The target was the transient receptor ion channel domain-containing protein from Neoptera, possibly a single domain of it.

Target sequence: MADEKKHLDGVGLQIEGPGISFKRPVEMPNLPKSLSLEEKKYLLAVERGDAANVRRILQRAHRRHNIDMNCADSLGRGALVLAIEGENLEMVELLVVMGVETRDALLHAINSEFVEAVELLNYK

Starting minibinder sequence: SEGRFRQARRDLEALAGVTENPEIKKDARILIVVLEQVRKGKGDPEVLRAFLERLYRKVERMEPKNPADKAHKELLMYLISVQLELLAAQ

Predicted structure:
Amino acid sequence: MADEKKHLDGVGLQIEGPGISFKRPVEMPNLPKSLSLEEKKYLLAVERGDAANVRRILQRAHRRHNIDMNCADSLGRGALVLAIEGENLEMVELLVVMGVETRDALLHAINSEFVEAVELLNYK
Amino acid sequence: SEGRFRQARRDLEALAGVTENPEIKKDARILIVVLEQVRKGKGDPEVLRAFLERLYRKVERMEPKNPADKAHKELLMYLISVQLELLAAQ
Repeated sequence: MADEKKHLDGVGLQIEGPGISFKRPVEMPNLPKSLSLEEKKYLLAVERGDAANVRRILQRAHRRHNIDMNCADSLGRGALVLAIEGENLEMVELLVVMGVETRDALLHAINSEFVEAVELLNYK
Repeated sequence: SEGRFRQARRDLEALAGVTENPEIKKDARILIVVLEQVRKGKGDPEVLRAFLERLYRKVERMEPKNPADKAHKELLMYLISVQLELLAAQ
């Protein structure tokens, strides 16, 4: 008789609340403190799904270095995170092709359960 | 061990191929990628563990609509548990 089902009884998923004090943070040299107007336009275009505008902005950025294509908003969300949250696979593909850093984007896509982005980013 | 990773992969691929439940199919597809991250030691293990625990709870609360969904749900829960064990062993 084949074992049809393997059930792992007693998986101990114990969650304890935080019982430790926060450590005093080391003074950070800098997080991005503010976005330029062009960086705000870039992230807004990503959020709105305006792929043509994003492509133009990033093509210009490659020539002029006028924006940081890996900039993040005040919540720490970069372009790839915004595209993943918007469930916009076309935008995810565009940003990857244009050379946006994919660090941690795979884990964000996993947490968002956006399977097509997970599979796309796993090829990287 | 590599044998456990290979068996878990085969089971997830079979589940993703046979299930007609779209949520179970998506979860199995995601879990194939997560399994690869665990095997290769990639990704933040605490982030992966938190995701696997959350997914387990989500799947546990699924209400199956027929006996096939019930069996697929139970297999999915088992496979999440296997990944948690494999992750902890890293």

All structures and binding outcomes described here were predicted by computation, not measured.

## Round 1: Position 34

The binder with V to W at position 34 was a far weaker predicted hit than the running best, then the starting design. V34, on the binder's second helix, had rested against target I110. The variant could not be placed reliably, suggesting that an indole ring was too large for this space.

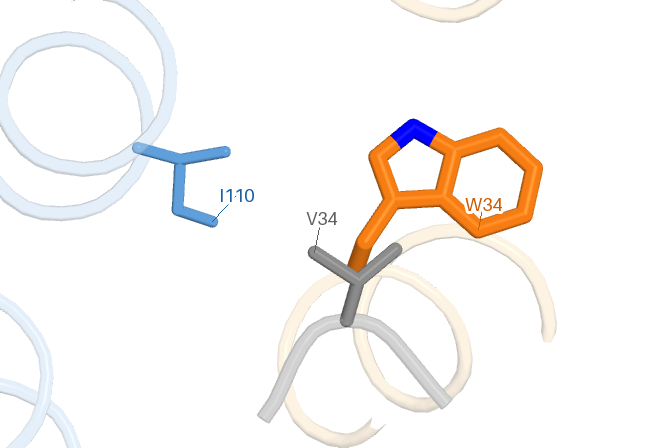
V to W at position 34 beside target I110, with the old side chain gray, the new one orange and target residues blue. The close-ups each come from a single predicted structure, whose polar contacts are dashed; the description keeps to bonds found in a majority of the models.

## Round 2: Position 29

Following R to Y at position 29, predicted affinity fell sharply against the running best. On the second helix, R29 had touched target V115 and formed a salt bridge with target E119. No dependable binding arrangement emerged, perhaps because tyrosine could not supply the positive charge.

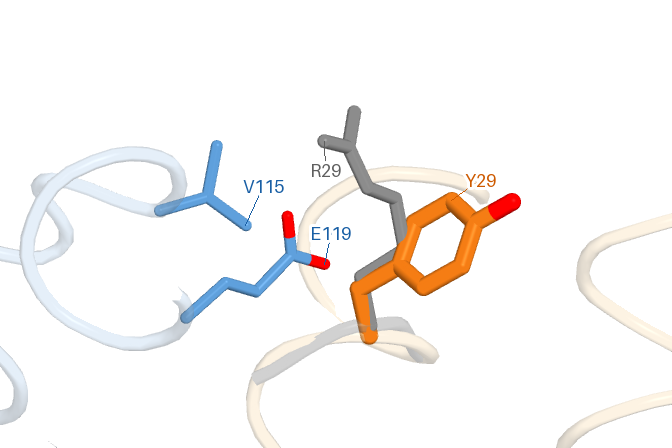
R to Y at position 29, overlaid on the earlier pose, with target V115 and E119.

## Round 3: Position 51

The variant with F to L at position 51 was expected to bind more weakly than the running best. F51, on the third helix, had covered target I110 and N111, whereas leucine reached only I110. The binder shifted, its R54 gaining a hydrogen bond to target N111 and its L48 losing target L107. The broad ring probably helped seat the helix.

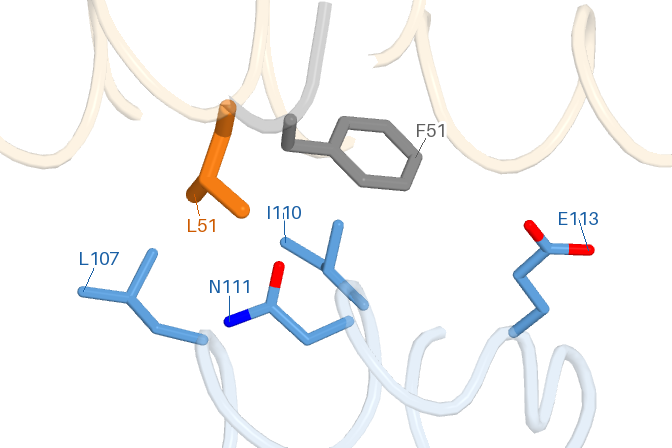
F to L at position 51, with target L107, I110, N111 and E113.

## Round 4: Positions 34, 43 and 85

Swapping V to Q at position 34, G to F at position 43 and E to F at position 85 left a far weaker predicted binder, with no credible placement. Binder G43, in a loop, had grazed target L107, while E85, on the fourth helix, had no stable contact. A polar amide against target I110 or bulk in the loop could have been responsible.

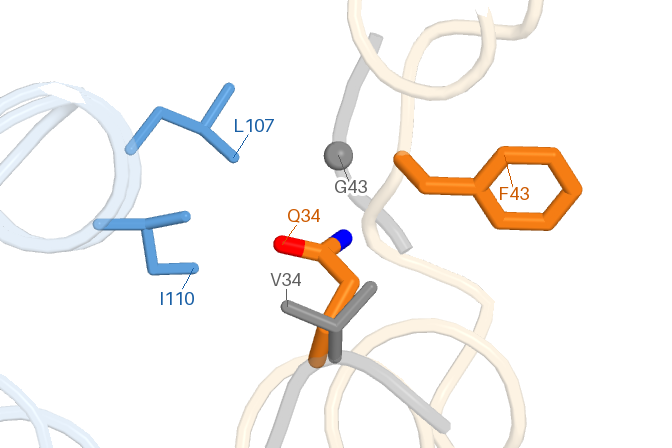
V to Q at position 34 and G to F at position 43, overlaid on the earlier pose, with target L107 and I110.

## Round 5: Positions 26, 37 and 51

The binder with K to D at position 26, Q to Y at position 37 and F to N at position 51 was a much weaker predicted hit than the running best. On the second helix, K26 had met target V115 and Q37 target L106. The variant's pose was uncertain, and the charge reversal, added bulk and lost ring could not be judged separately.

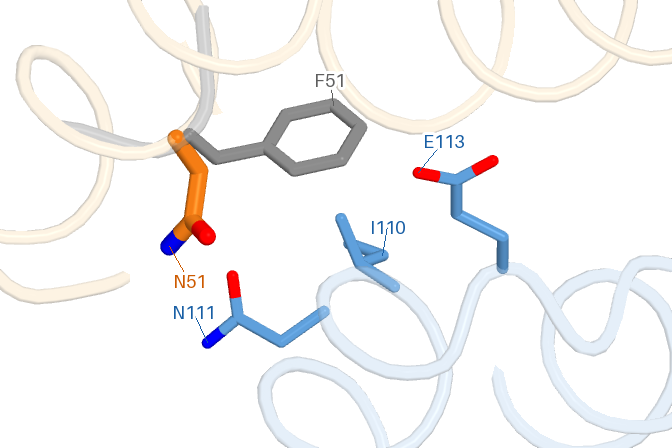
F to N at position 51, overlaid on the earlier pose, with target I110, N111 and E113.

## Round 6: Positions 51, 54 and 57

Following F to I at position 51, R to E at position 54 and R to M at position 57, computed affinity dropped steeply, and no convincing complex formed. Binder R57 had lacked a steady partner, but R54 had made a hydrogen bond to the backbone of target N111 and a salt bridge with target E113. Setting acid against acid plausibly contributed.

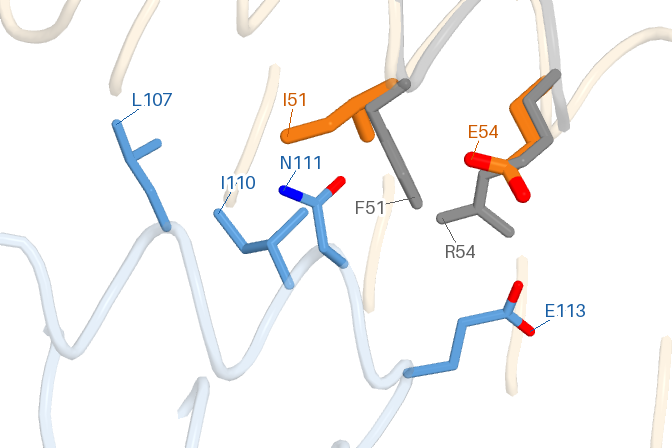
F to I at position 51 and R to E at position 54, overlaid on the earlier pose, with target L107, I110, N111 and E113.

## Round 7: Positions 26, 48 and 53

The variant with K to R at position 26, L to K at position 48 and E to D at position 53 was predicted to bind far more weakly than the running best. Its placement was unresolved. Two swaps preserved charge, but lysine introduced one where the third helix's L48 had lain against target L107, a likely though unisolated cost.

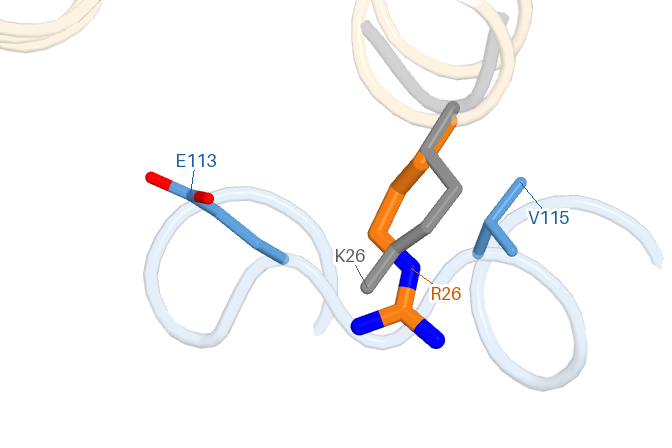
K to R at position 26, with target E113 and V115.

## Round 8: Position 33

Swapping V to T at position 33 gave a weaker predicted binder. V33, on the second helix, had sat against target V118 and N122, and threonine kept both while adding target L106. Since no contact was lost, the penalty may have come from burying a hydroxyl in largely nonpolar surroundings.

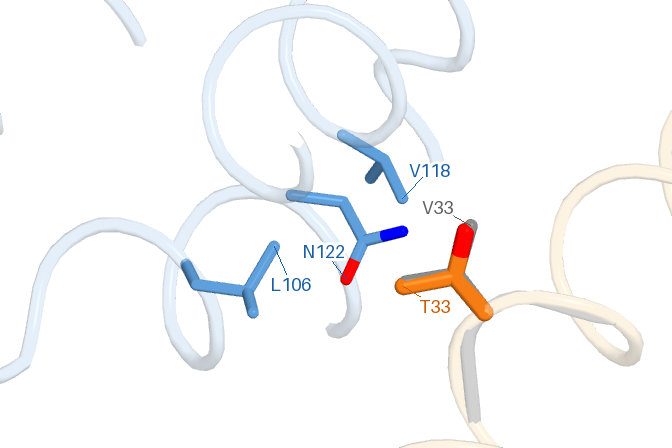
V to T at position 33, the old binder overlaid on the new pose, with target L106, V118 and N122.

## Round 9: Position 54

The binder with R to T at position 54 was a weaker modelled hit than the running best. Short and neutral, threonine kept neither the hydrogen bond to target N111 nor the salt bridge with target E113. The site apparently called for reach and positive charge.

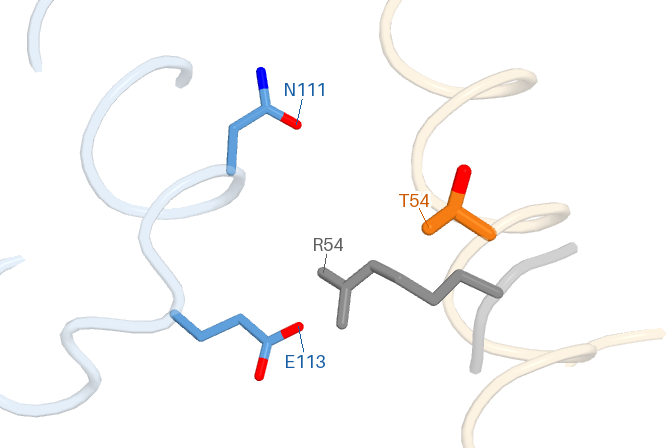
R to T at position 54, with target N111 and E113.

## Round 10: Position 26

Following K to M at position 26, predicted affinity decreased greatly, and the binder had no trustworthy pose. Methionine could in principle have imitated lysine's nonpolar contact with target V115, so the charge probably mattered on this acidic stretch of the target.

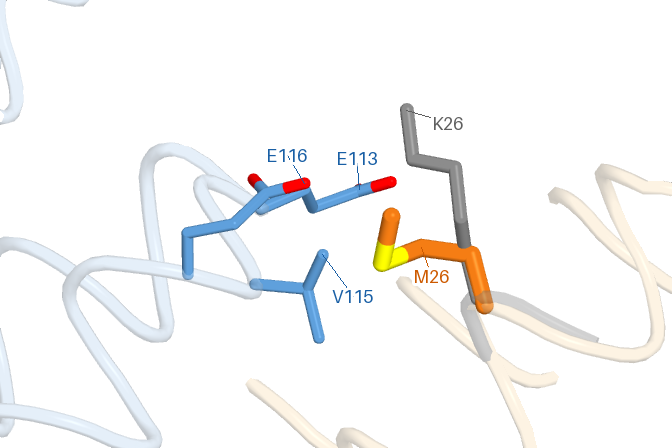
K to M at position 26, overlaid on the earlier pose, with target E113, V115 and E116.

## Round 11: Position 53

The variant with E to L at position 53 was expected to bind more strongly than the running best, and took its place. Neither side chain at this third-helix position touched the target consistently, so the contacts did not explain the gain.

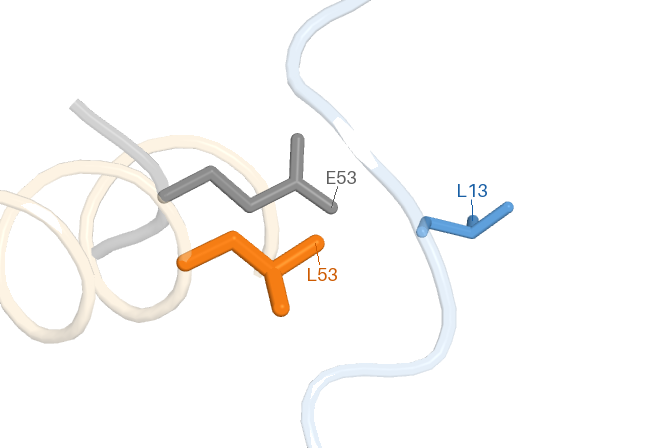
E to L at position 53, with target L13.

## Round 12: Position 54

Swapping R to S at position 54, with L53 retained, produced a far weaker predicted binder that could not be docked with confidence. Like threonine, serine presumably lacked the length and charge to replace arginine's bonds to target N111 and E113.

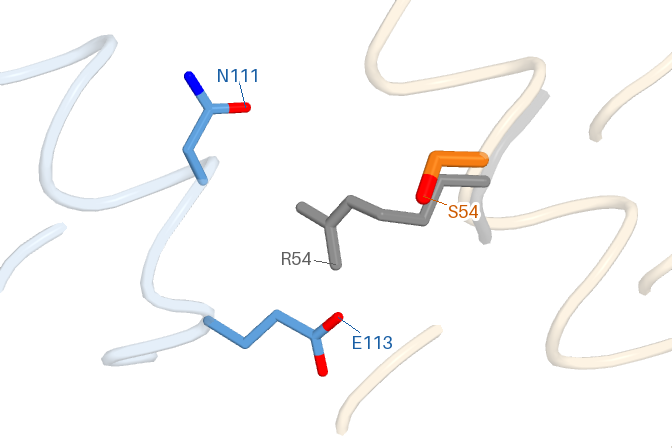
R to S at position 54, with target N111 and E113.

## Round 13: Position 57

The binder with R to M at position 57 was a predicted hit comparable to the running best, and the swap was not kept. Neither residue held a lasting target contact, though binder R29 gained packing against target E119. This suggested that the loss in round 6 came mainly from the other swaps.

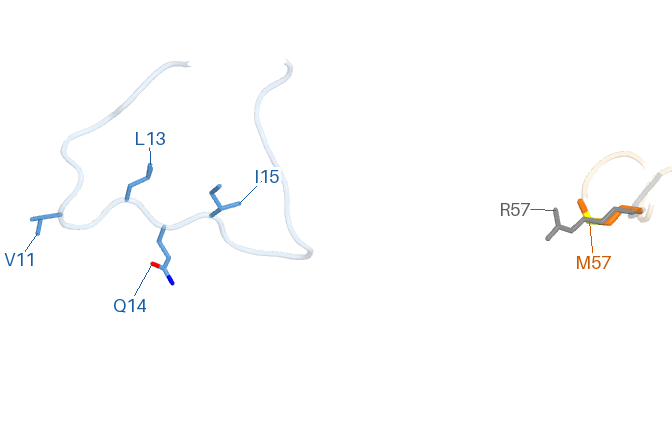
R to M at position 57, with target V11, L13, Q14 and I15.

## Round 14: Positions 27, 53 and 66

Following D to Y at position 27, L to E at position 53 and N to S at position 66, predicted affinity rose greatly. All three swaps passed into the running best, undoing round 11.

On the second helix, D27 had held a negative charge near target E113, which neutral tyrosine only brushed. Binder I30 gained contact with target I110, and binder V47 with target L107. Position 53 and loop position 66 had no steady contacts before or after. Relief of repulsion was the likeliest explanation, although the swap at 27 was not tested alone.

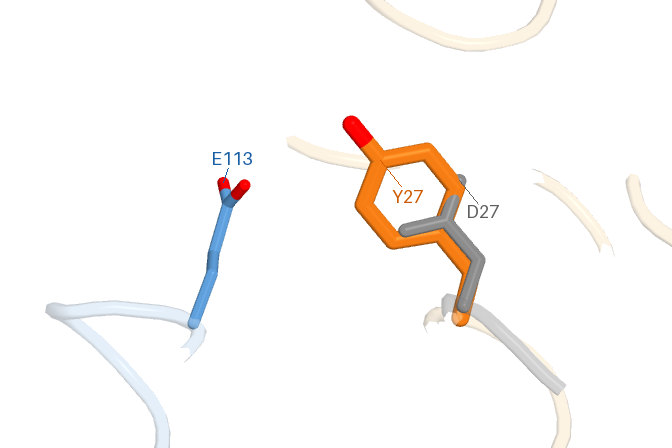
D to Y at position 27, with target E113.

## Round 15: Positions 48, 51 and 54

The variant with L to A at position 48, F to I at position 51 and R to N at position 54 was predicted to bind more weakly than the running best. It adopted a different pose: A48 lost target L107, I51 lay against target F22 and L107, and N54 only skimmed target N111. Shrinking these side chains together seemed to unseat the third helix.

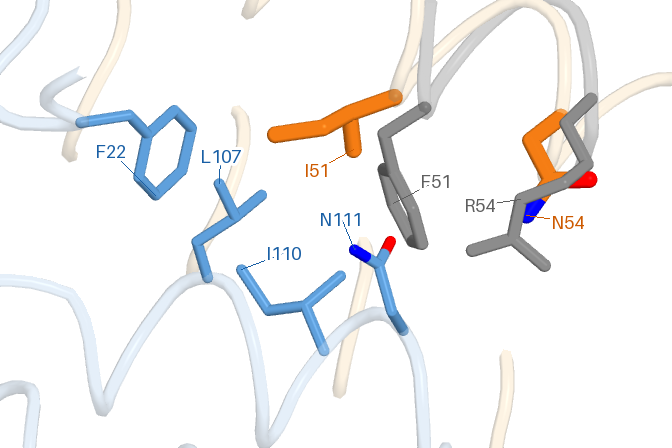
F to I at position 51 and R to N at position 54, the old binder overlaid on the new pose, with target F22, L107, I110 and N111.

## Round 16: Positions 27, 43 and 51

Swapping Y to H at position 27, G to S at position 43 and F to L at position 51 left a much weaker predicted binder. The new residues kept their predecessors' contacts, but binder I30 lost target I110, and binder V47 and L48 lost target L107. Leucine at 51 had also cost the L48 contact in round 3, so it may have contributed.

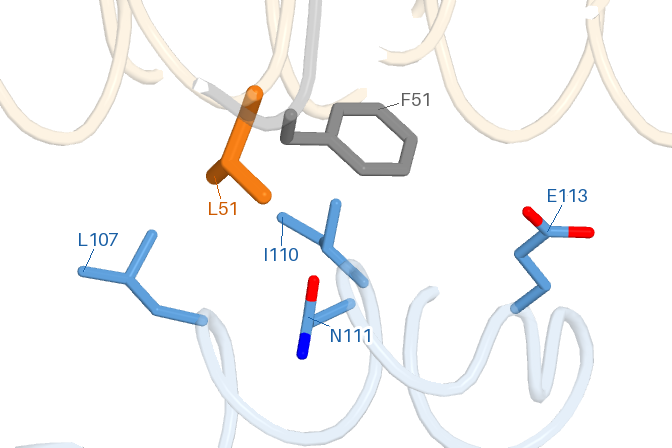
F to L at position 51, with target L107, I110, N111 and E113.

## Round 17: Position 43

The binder with G to L at position 43 was a far weaker computed hit than the running best. Leucine still only grazed target L107, and binder L48 lost its hold on that residue, although binder Q37 gained a hydrogen bond to target N122. Glycine may have allowed a loop shape that positioned the third helix.

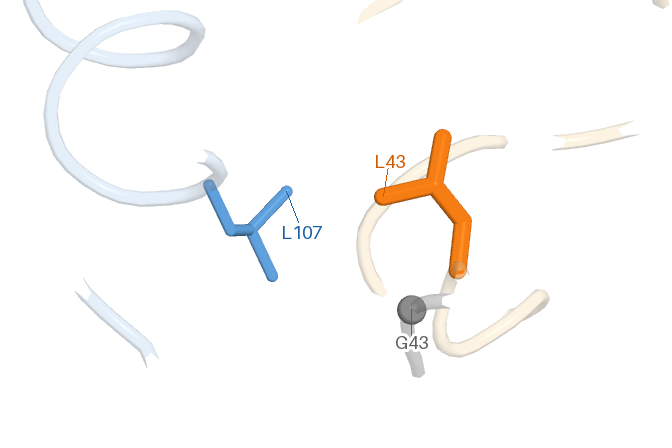
G to L at position 43, with target L107.

## Round 18: Position 29

Following R to H at position 29, modelled affinity fell far below that of the running best. Histidine scarcely reached target V115 and E119, the salt bridge disappeared, and binder I30 lost target I110. As with tyrosine, a mostly uncharged ring seemed a poor substitute for a long cation.

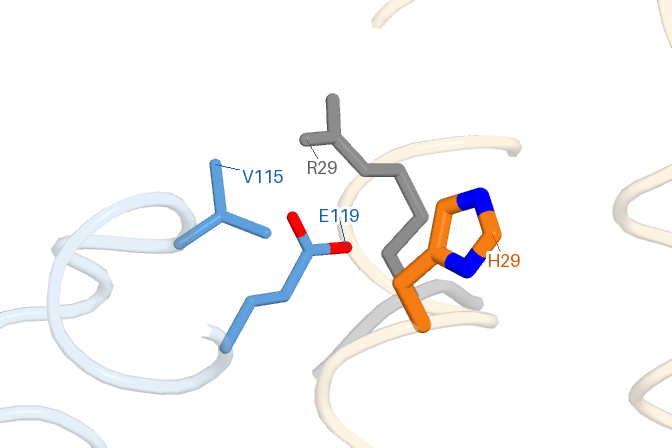
R to H at position 29, with target V115 and E119.

## Round 19: Position 33

The variant with V to L at position 33 was expected to bind far more weakly than the running best, and its binding geometry was unresolved. Valine had nestled among target L106, V118 and N122, where a longer side chain probably did not fit.

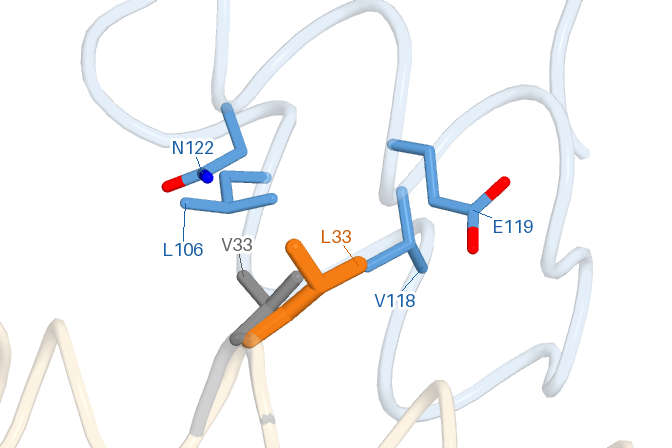
V to L at position 33, overlaid on the earlier pose, with target L106, V118, E119 and N122.

## What the predictions favored

The overall best was the design from round 14, predicted to bind far more strongly than the start. It differed only by D to Y at position 27 and N to S at position 66.

Final sequence: SEGRFRQARRDLEALAGVTENPEIKKYARILIVVLEQVRKGKGDPEVLRAFLERLYRKVERMEPKSPADKAHKELLMYLISVQLELLAAQ

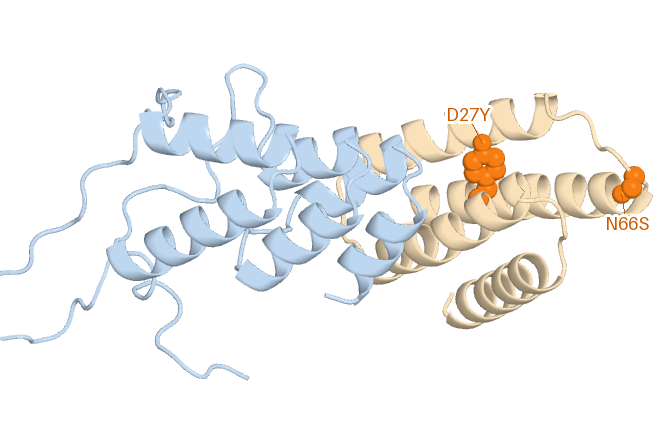
The final complex, with the target pale blue, the binder pale orange and side chains that differ from the start as orange spheres.

The predictions favored close, largely nonpolar packing by two binder helices. On the second, I30 and V34 met target I110, V33 fitted among target L106, V118 and N122, and Q37 leaned on target L106. On the third, V47 and L48 covered target L107, and F51 spanned target I110 and N111. Small hydrophobic side chains suited positions 33 and 34, an aromatic ring suited 51, and glycine suited loop position 43.

Around this patch, the predictions favored long, positive side chains, with binder K26, R54 and K58 pairing with target E113 and binder R29 with target E119. They argued against removing the charges at 26, 29 or 54, enlarging 33, 34 or 43, making 33 polar, shrinking 51 and, less certainly, leaving an acid at 27 beside target E113.